# Designing a minibinder against a Dyadobacter DUF6934 family protein

How can a small helical protein hold on to a surface that is part greasy and part charged? This site, on a DUF6934 family protein from Dyadobacter, sets hydrophobic and aromatic strand residues beside loops carrying both acidic and basic groups. A binder has to cover the former without stranding the latter away from water or a polar partner.

The target, possibly one domain of the full protein, is: MRSDFYPFTHDESCRYFEFISKGSCKADRKIVIYSPVAANFNQYNLFLGHLLADGNLCDLTITNNGDMETIIATVIRTISLFLGKYPQRSVYFTGSTPARTRLYRVIISREFLEVTKYYEIYGVTKDNEEPFEPNKNYIGYIVKSKRTIK

The starting 88-residue minibinder is: DEIEKFLSKSFAIYFHSIQGNKELMKLLEEFAKKKGISLEELFSIIRKQVKKRFKKRSSGKNEKDKKEIFFEAFDEALMEIFKEYKLD

Predicted starting complex, target first:
């Protein structure tokens, strides 16, 4: 992992993560939550949100503190912990906007050689999922642990 | 009481996060339609099932353990719903 990331805390099941985002302006409390995607519970959605002072969530706030790459790197690190605890699961994620979804692609591409040592990465298109290509646009991403051959 | 406050807060946070989980929302909407109930009625059923499972397990647990128990209880409630209705 070559991108800087924020330290975070998590629950025992690695389903809820908290960290403080510190850009140039102010500190924001961020959370990451994993919830199932399908009835077989092998696939999980990654939710990134902003926990407001009143305890409500916001996933649509554009808080440009100049640290979005650090935030995304932090979120990617939570995927490592989740899949470390549940190596049979996969993670589906997208940005809350097309621009944020493209930023995931940029950061994954930058880290590609290191990430693909341990993970399989797929790009989701409107019709299919396919192996991730660093210079192709996707509407979402799927990450799985590589299986160890017995 | 403190358990009710924890559950109210946990439901608010987790249901909000699920609203962004399009695939899970599709499954829940399909189930509600097949059952002939509203999505709100389905959420009420889920809350009751989660609360029952959570209270059974959570006595004397710290905050970290309570969150884990909450997520496990929620997943179990969803599993019961999905098994009952094979969404194929």

Every structure and outcome here is computed, and no binding has been measured. Each mutant carries one substitution in the binder and is compared with the parent sequence, the best design up to that point.

## Histidine 16 to valine

Problem: In helix 1, the binder's His16 rests against the target's Phe47 and Leu57. Is histidine 16 to valine better, worse or a tie?

Solution: Far worse, by prediction. Val16 keeps the target's Leu57 but loses Phe47, and the binder's Glu68 slips off the target's Glu12. Valine is probably too short to span the patch as the ring does.

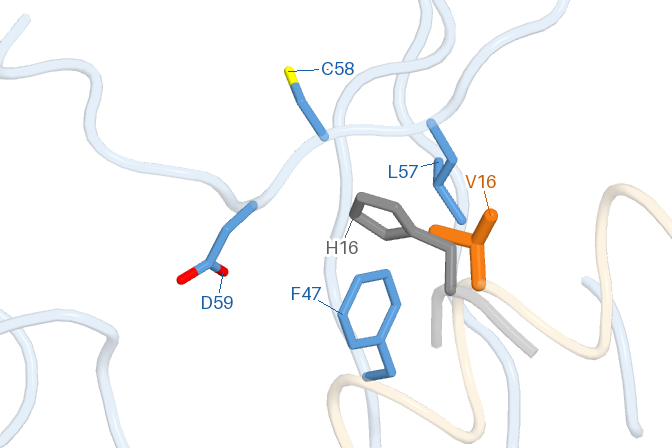
Histidine 16 to valine near the target's Phe47 and Leu57, with the old side chain gray, the new one orange and target residues blue. The close-ups each come from a single predicted structure, whose polar contacts are dashed; a bond that most other predictions lack is treated as absent in the text.

## Lysine 67 to tyrosine

Problem: The binder's Lys67, in helix 4, lies against the target's Asp11 and Tyr16. Would lysine 67 to tyrosine make the binder better?

Solution: Probably not; it looks far worse. The mutant cannot be placed reliably on the target, so its contacts are unknown. A broad, rigid ring may not fit where a slender chain does.

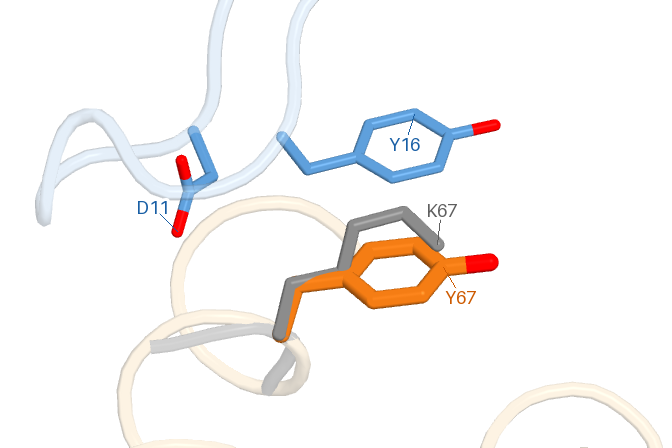
Lysine 67 to tyrosine, overlaid on the parent's pose, with the target's Asp11 and Tyr16.

## Tyrosine 14 to leucine

Problem: Tyr14, in the binder's helix 1, hydrogen-bonds to the target's Arg15 and leans on Ile33 and Ser35. Does tyrosine 14 to leucine raise, lower or preserve binding?

Solution: It lowers predicted binding sharply. Leu14 has no lasting hold on the target, and helix 4 shifts its contacts, gaining the target's Ile33 but loosening around Asp11 and Ser13. Leucine likely lacks both the ring's reach and its hydrogen-bonding hydroxyl.

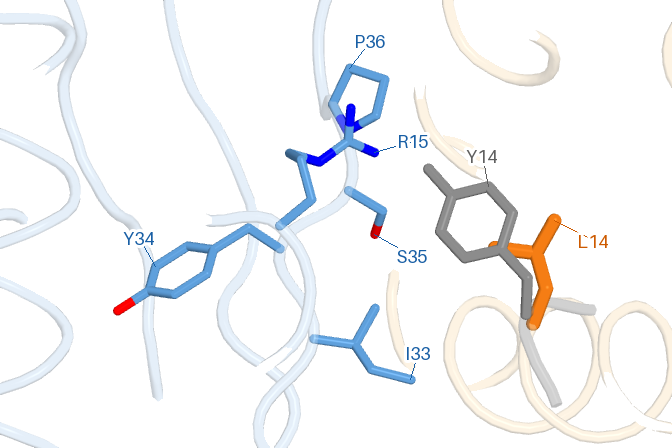
Tyrosine 14 to leucine, with the target's Arg15, Ile33 and Ser35.

## Methionine 79 to serine

Problem: The binder's Met79, in helix 4, touches the target's Phe41. Would methionine 79 to serine count as affinity maturation?

Solution: No, predicted affinity erodes. Ser79 still touches Phe41, while the binder's Glu68 loses the target's Ser13. A small polar side chain presumably covers an aromatic ring less well than methionine.

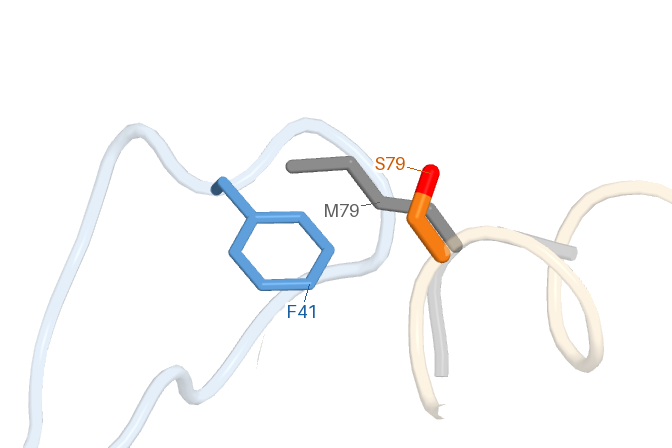
Methionine 79 to serine, with the target's Phe41.

## Leucine 27 to methionine

Problem: In helix 2, the binder's Leu27 sits against the target's Ala38. How would you tag leucine 27 to methionine: better, worse or tie?

Solution: Worse, as modelled. Met27 meets the same alanine, so the contacts do not explain the drop.

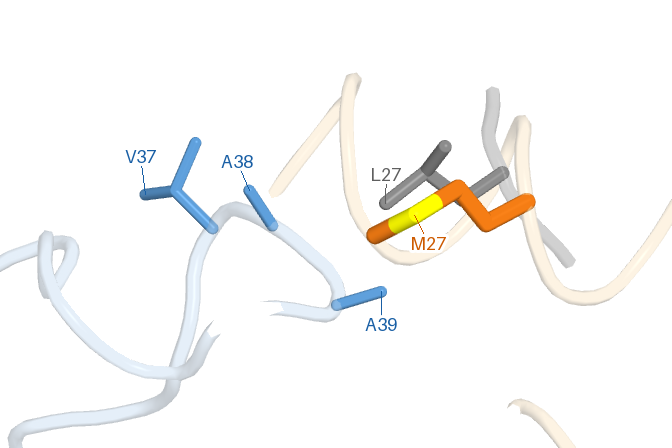
Leucine 27 to methionine, with the target's Val37, Ala38 and Ala39.

## Leucine 78 to glutamate

Problem: The binder's Leu78, in helix 4, nestles against the target's Phe41. Would leucine 78 to glutamate improve the binder?

Solution: Probably not; it looks much worse, and no dependable binding pose emerges. Pressing a carboxylate against a hydrophobic ring would cost it its water with little in return.

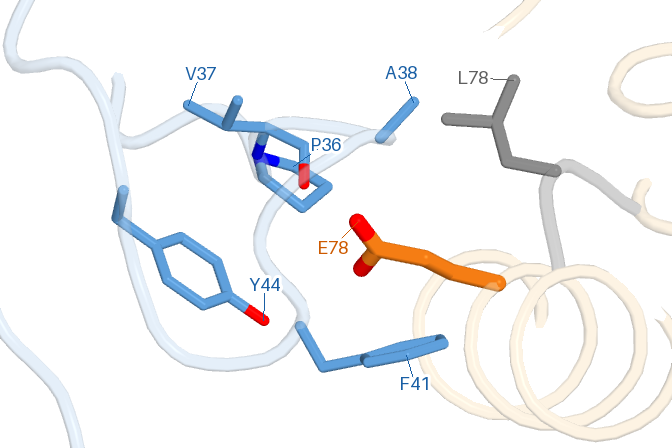
Leucine 78 to glutamate, with the target's Pro36, Phe41 and Tyr44.

## Glutamate 68 to tyrosine

Problem: Glu68, in the binder's helix 4, contacts the target's loop residues Glu12 and Ser13. Does glutamate 68 to tyrosine raise, lower or preserve binding?

Solution: It lowers predicted binding greatly, and the mutant's placement is uncertain. A stiff aromatic group may sit poorly against this polar loop.

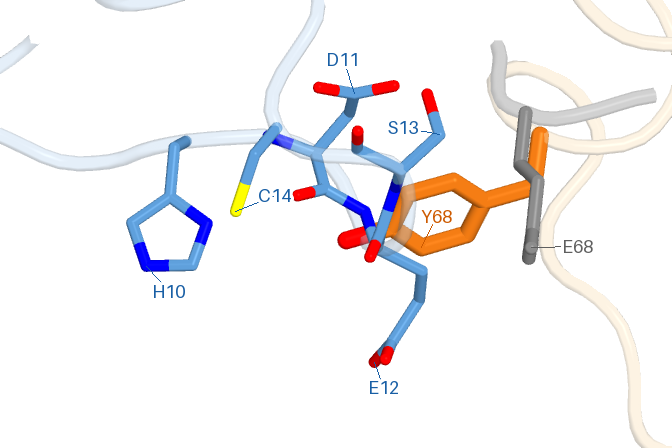
Glutamate 68 to tyrosine, overlaid on the parent's pose, with the target's Asp11, Glu12 and Ser13.

## Leucine 24 to methionine

Problem: The binder's Leu24, in helix 2, only grazes the target's Pro36 and Val37. Is leucine 24 to methionine an affinity-maturing change?

Solution: No, computed affinity falls steeply. Met24 settles onto Pro36, but the binder's Ile13 loses the target's Leu57. The longer chain may nudge helix 1 out of place, making the local gain expensive.

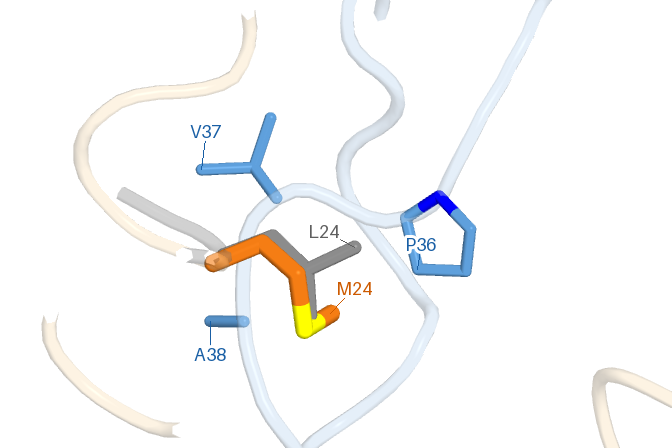
Leucine 24 to methionine, with the target's Pro36, Val37 and Ala38.

## Glutamate 68 to arginine

Problem: The parent sequence still has Glu68 beside the target's Glu12 and Ser13. Is glutamate 68 to arginine better, worse or a tie?

Solution: A predicted tie, so glutamate stays. Arg68 touches the same residues and forms no salt bridge with Glu12. Taken with the tyrosine mutant, this suggests that a flexible, polar side chain matters more here than the sign of its charge.

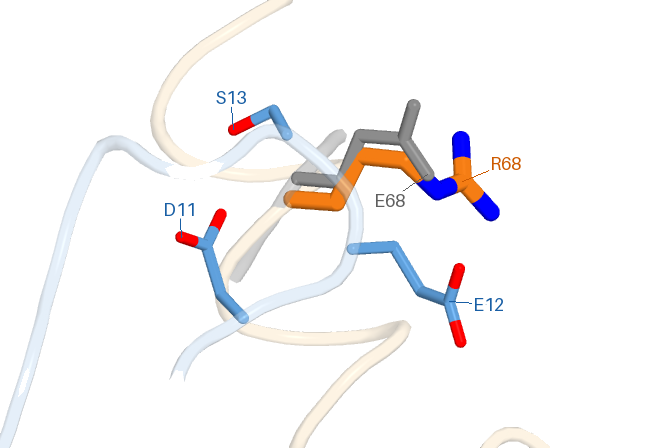
Glutamate 68 to arginine, with the target's Asp11, Glu12 and Ser13.

## Phenylalanine 71 to leucine

Problem: In helix 4, the binder's Phe71 lies against the target's Asp11, Arg15 and Tyr16. Would phenylalanine 71 to leucine make a better binder?

Solution: Probably not; it looks far worse, with no trustworthy model of the complex. A flat ring can pair well with arginine and tyrosine, and leucine's smaller, branched shape probably cannot stand in for it.

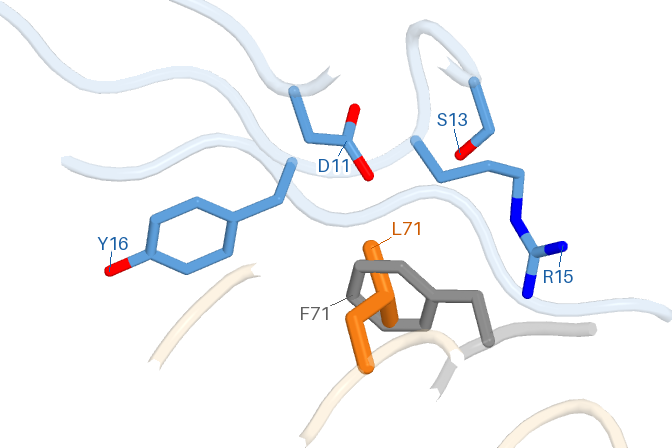
Phenylalanine 71 to leucine, with the target's Asp11, Arg15 and Tyr16.

## Tyrosine 14 to arginine

Problem: The binder's Tyr14 hydrogen-bonds to the target's Arg15 and covers Ile33 and Ser35. Is binding raised, lowered or preserved by tyrosine 14 to arginine?

Solution: Predicted binding is lowered severely, and the pose is in doubt. Arginine would bring a positive charge near the target's Arg15. Since leucine also fares badly, the position seems to need tyrosine's combination of ring and hydroxyl.

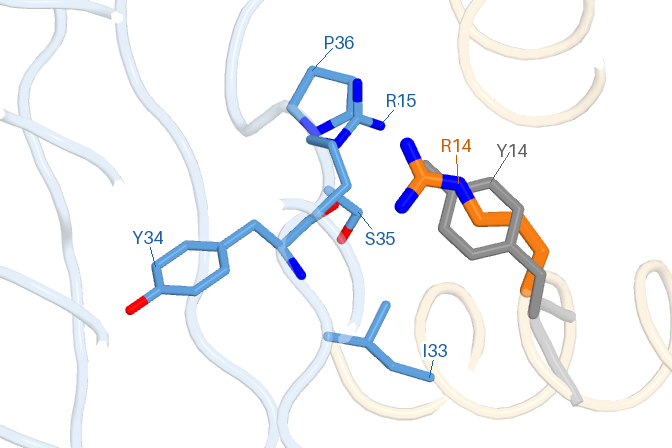
Tyrosine 14 to arginine, overlaid on the parent's pose, with the target's Arg15, Ile33 and Ser35.

## Asparagine 21 to glutamine

Problem: From the loop after helix 1, the binder's Asn21 hydrogen-bonds to the target's Ser35 and the backbone of Pro36, and touches Asn45. Would asparagine 21 to glutamine mature affinity?

Solution: No, modelled affinity erodes badly. Gln21 keeps Asn45 but loses its hydrogen bonds, and a new one from the binder's His16 to the target's Leu57 backbone does not compensate. The extra methylene likely carries the amide past its partners.

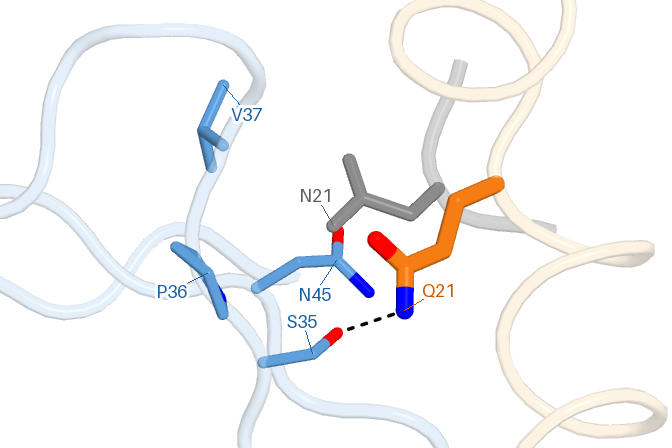
Asparagine 21 to glutamine, with the target's Ser35, Pro36 and Asn45.

## Glycine 20 to histidine

Problem: The binder's Gly20, at the end of helix 1, makes no consistent contact with the target. Which tag fits glycine 20 to histidine: better, worse or tie?

Solution: Better, by prediction, and this mutant becomes the parent sequence. His20 rests against the target's Phe47 and Asp59 and hydrogen-bonds to Asp59. The imidazole appears to fill unused space, offering a ring to the aromatic residue and a hydrogen-bond donor to the acid.

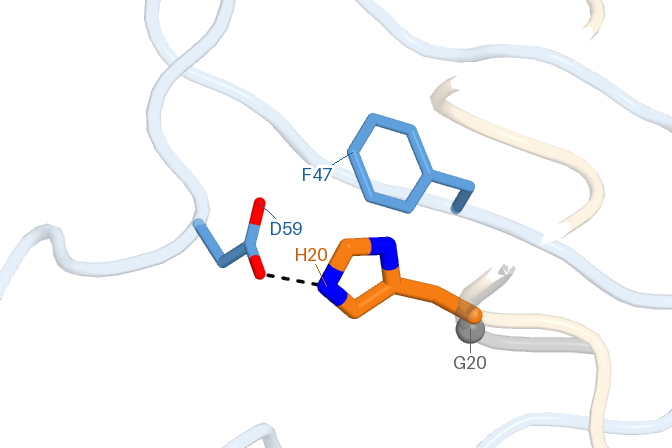
Glycine 20 to histidine, with the target's Phe47 and Asp59.

## Leucine 78 to phenylalanine

Problem: In the parent sequence, now carrying His20, Leu78 touches the target's Phe41. Would leucine 78 to phenylalanine make the binder better?

Solution: Probably not; it looks worse. Phe78 only brushes Phe41, although the binder's His16 regains a steady contact with the target's Phe47. Alongside the glutamate mutant, this suggests that the position needs leucine's shape as well as its hydrophobicity.

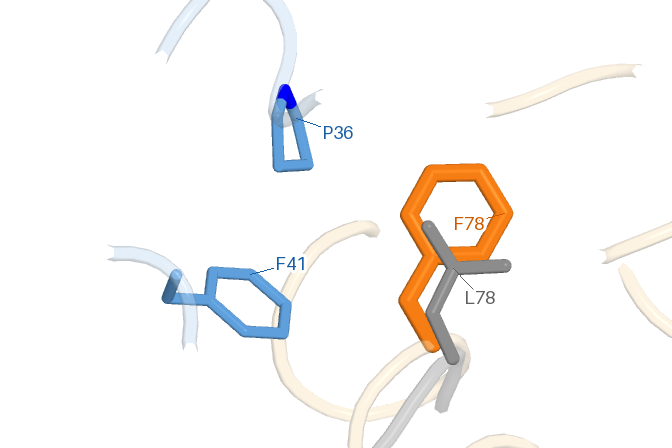
Leucine 78 to phenylalanine, with the target's Pro36 and Phe41.

## Lysine 67 to methionine

Problem: The binder's Lys67 still lies against the target's Asp11 and Tyr16. Does lysine 67 to methionine raise, lower or preserve binding?

Solution: It raises predicted binding, and Met67 joins His20 in the parent sequence. Met67 keeps both neighbors, and the binder's His16 again settles on the target's Phe47. Lysine makes no salt bridge with Asp11, so its charge may contribute little. Methionine, unlike tyrosine, stays slender and flexible, and probably gives the target's Tyr16 a better nonpolar partner.

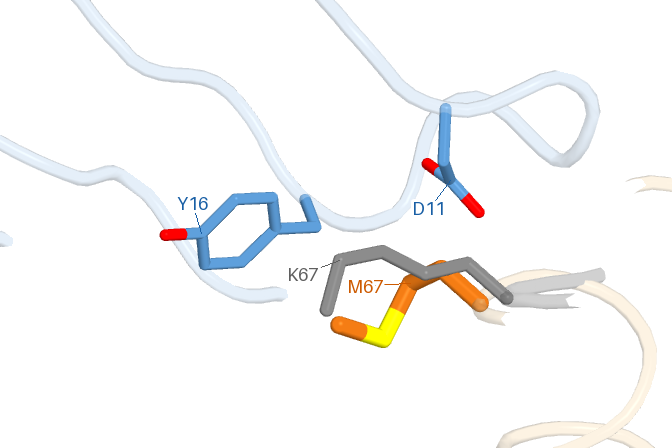
Lysine 67 to methionine, with the target's Asp11 and Tyr16.

## Serine 17 to alanine

Problem: In helix 1, the binder's Ser17 sits against the target's Ile33 and Phe47. Would serine 17 to alanine be considered affinity-maturing?

Solution: No, predicted affinity stays about flat, and serine is retained. Ala17 touches the same residues, which suggests that the hydroxyl adds little.

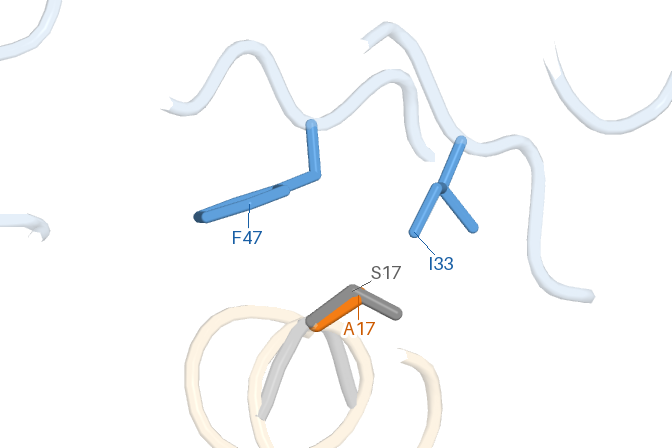
Serine 17 to alanine, with the target's Ile33 and Phe47.

## What this target wants from a binder

The best design combines glycine 20 to histidine with lysine 67 to methionine. It is predicted to bind better than the starting design, and its interface is modelled with confidence.

Its sequence is: DEIEKFLSKSFAIYFHSIQHNKELMKLLEEFAKKKGISLEELFSIIRKQVKKRFKKRSSGKNEKDKMEIFFEAFDEALMEIFKEYKLD

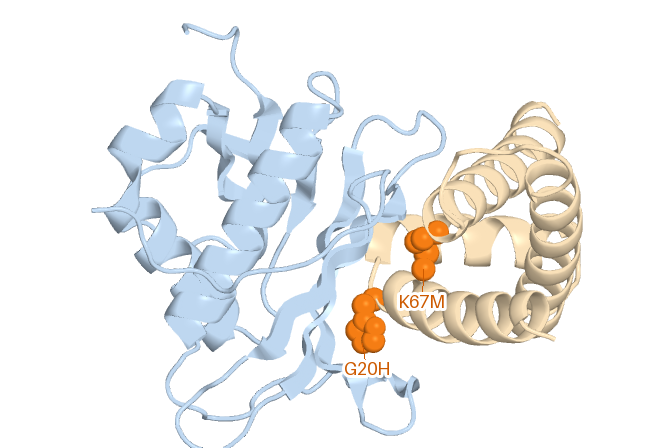
The whole final complex, with the target pale blue, the binder pale orange and the side chains that differ from the start as orange spheres.

Along the binder's helix 1 and the loop after it, the predictions favor rings and well-placed hydrogen bonds. That means tyrosine at 14 for the target's Arg15, Ile33 and Ser35, histidine at 16 for Phe47 and Leu57, and histidine at 20 for Phe47 and Asp59. Binder position 21 prefers asparagine's short amide, while 17 accepts serine or alanine. In helix 2, leucine is favored over methionine at both 24 and 27.

Along the binder's helix 4, they favor methionine at 67 and phenylalanine at 71 against the target's Asp11 and Tyr16, with a flexible side chain of either charge at 68. Leucine at 78 and methionine at 79 suit the region around the target's Phe41, though Leu78 makes no steady contact in the final model. The binder's Asp75 keeps a salt bridge with the target's Arg15, but no mutant tests it.

The predictions argue against replacing the rings at binder positions 14, 16 and 71 with smaller aliphatic groups, lengthening the amide at 21, or putting tyrosine at 67 or 68. They also disfavor arginine at 14, glutamate or phenylalanine at 78, and serine at 79.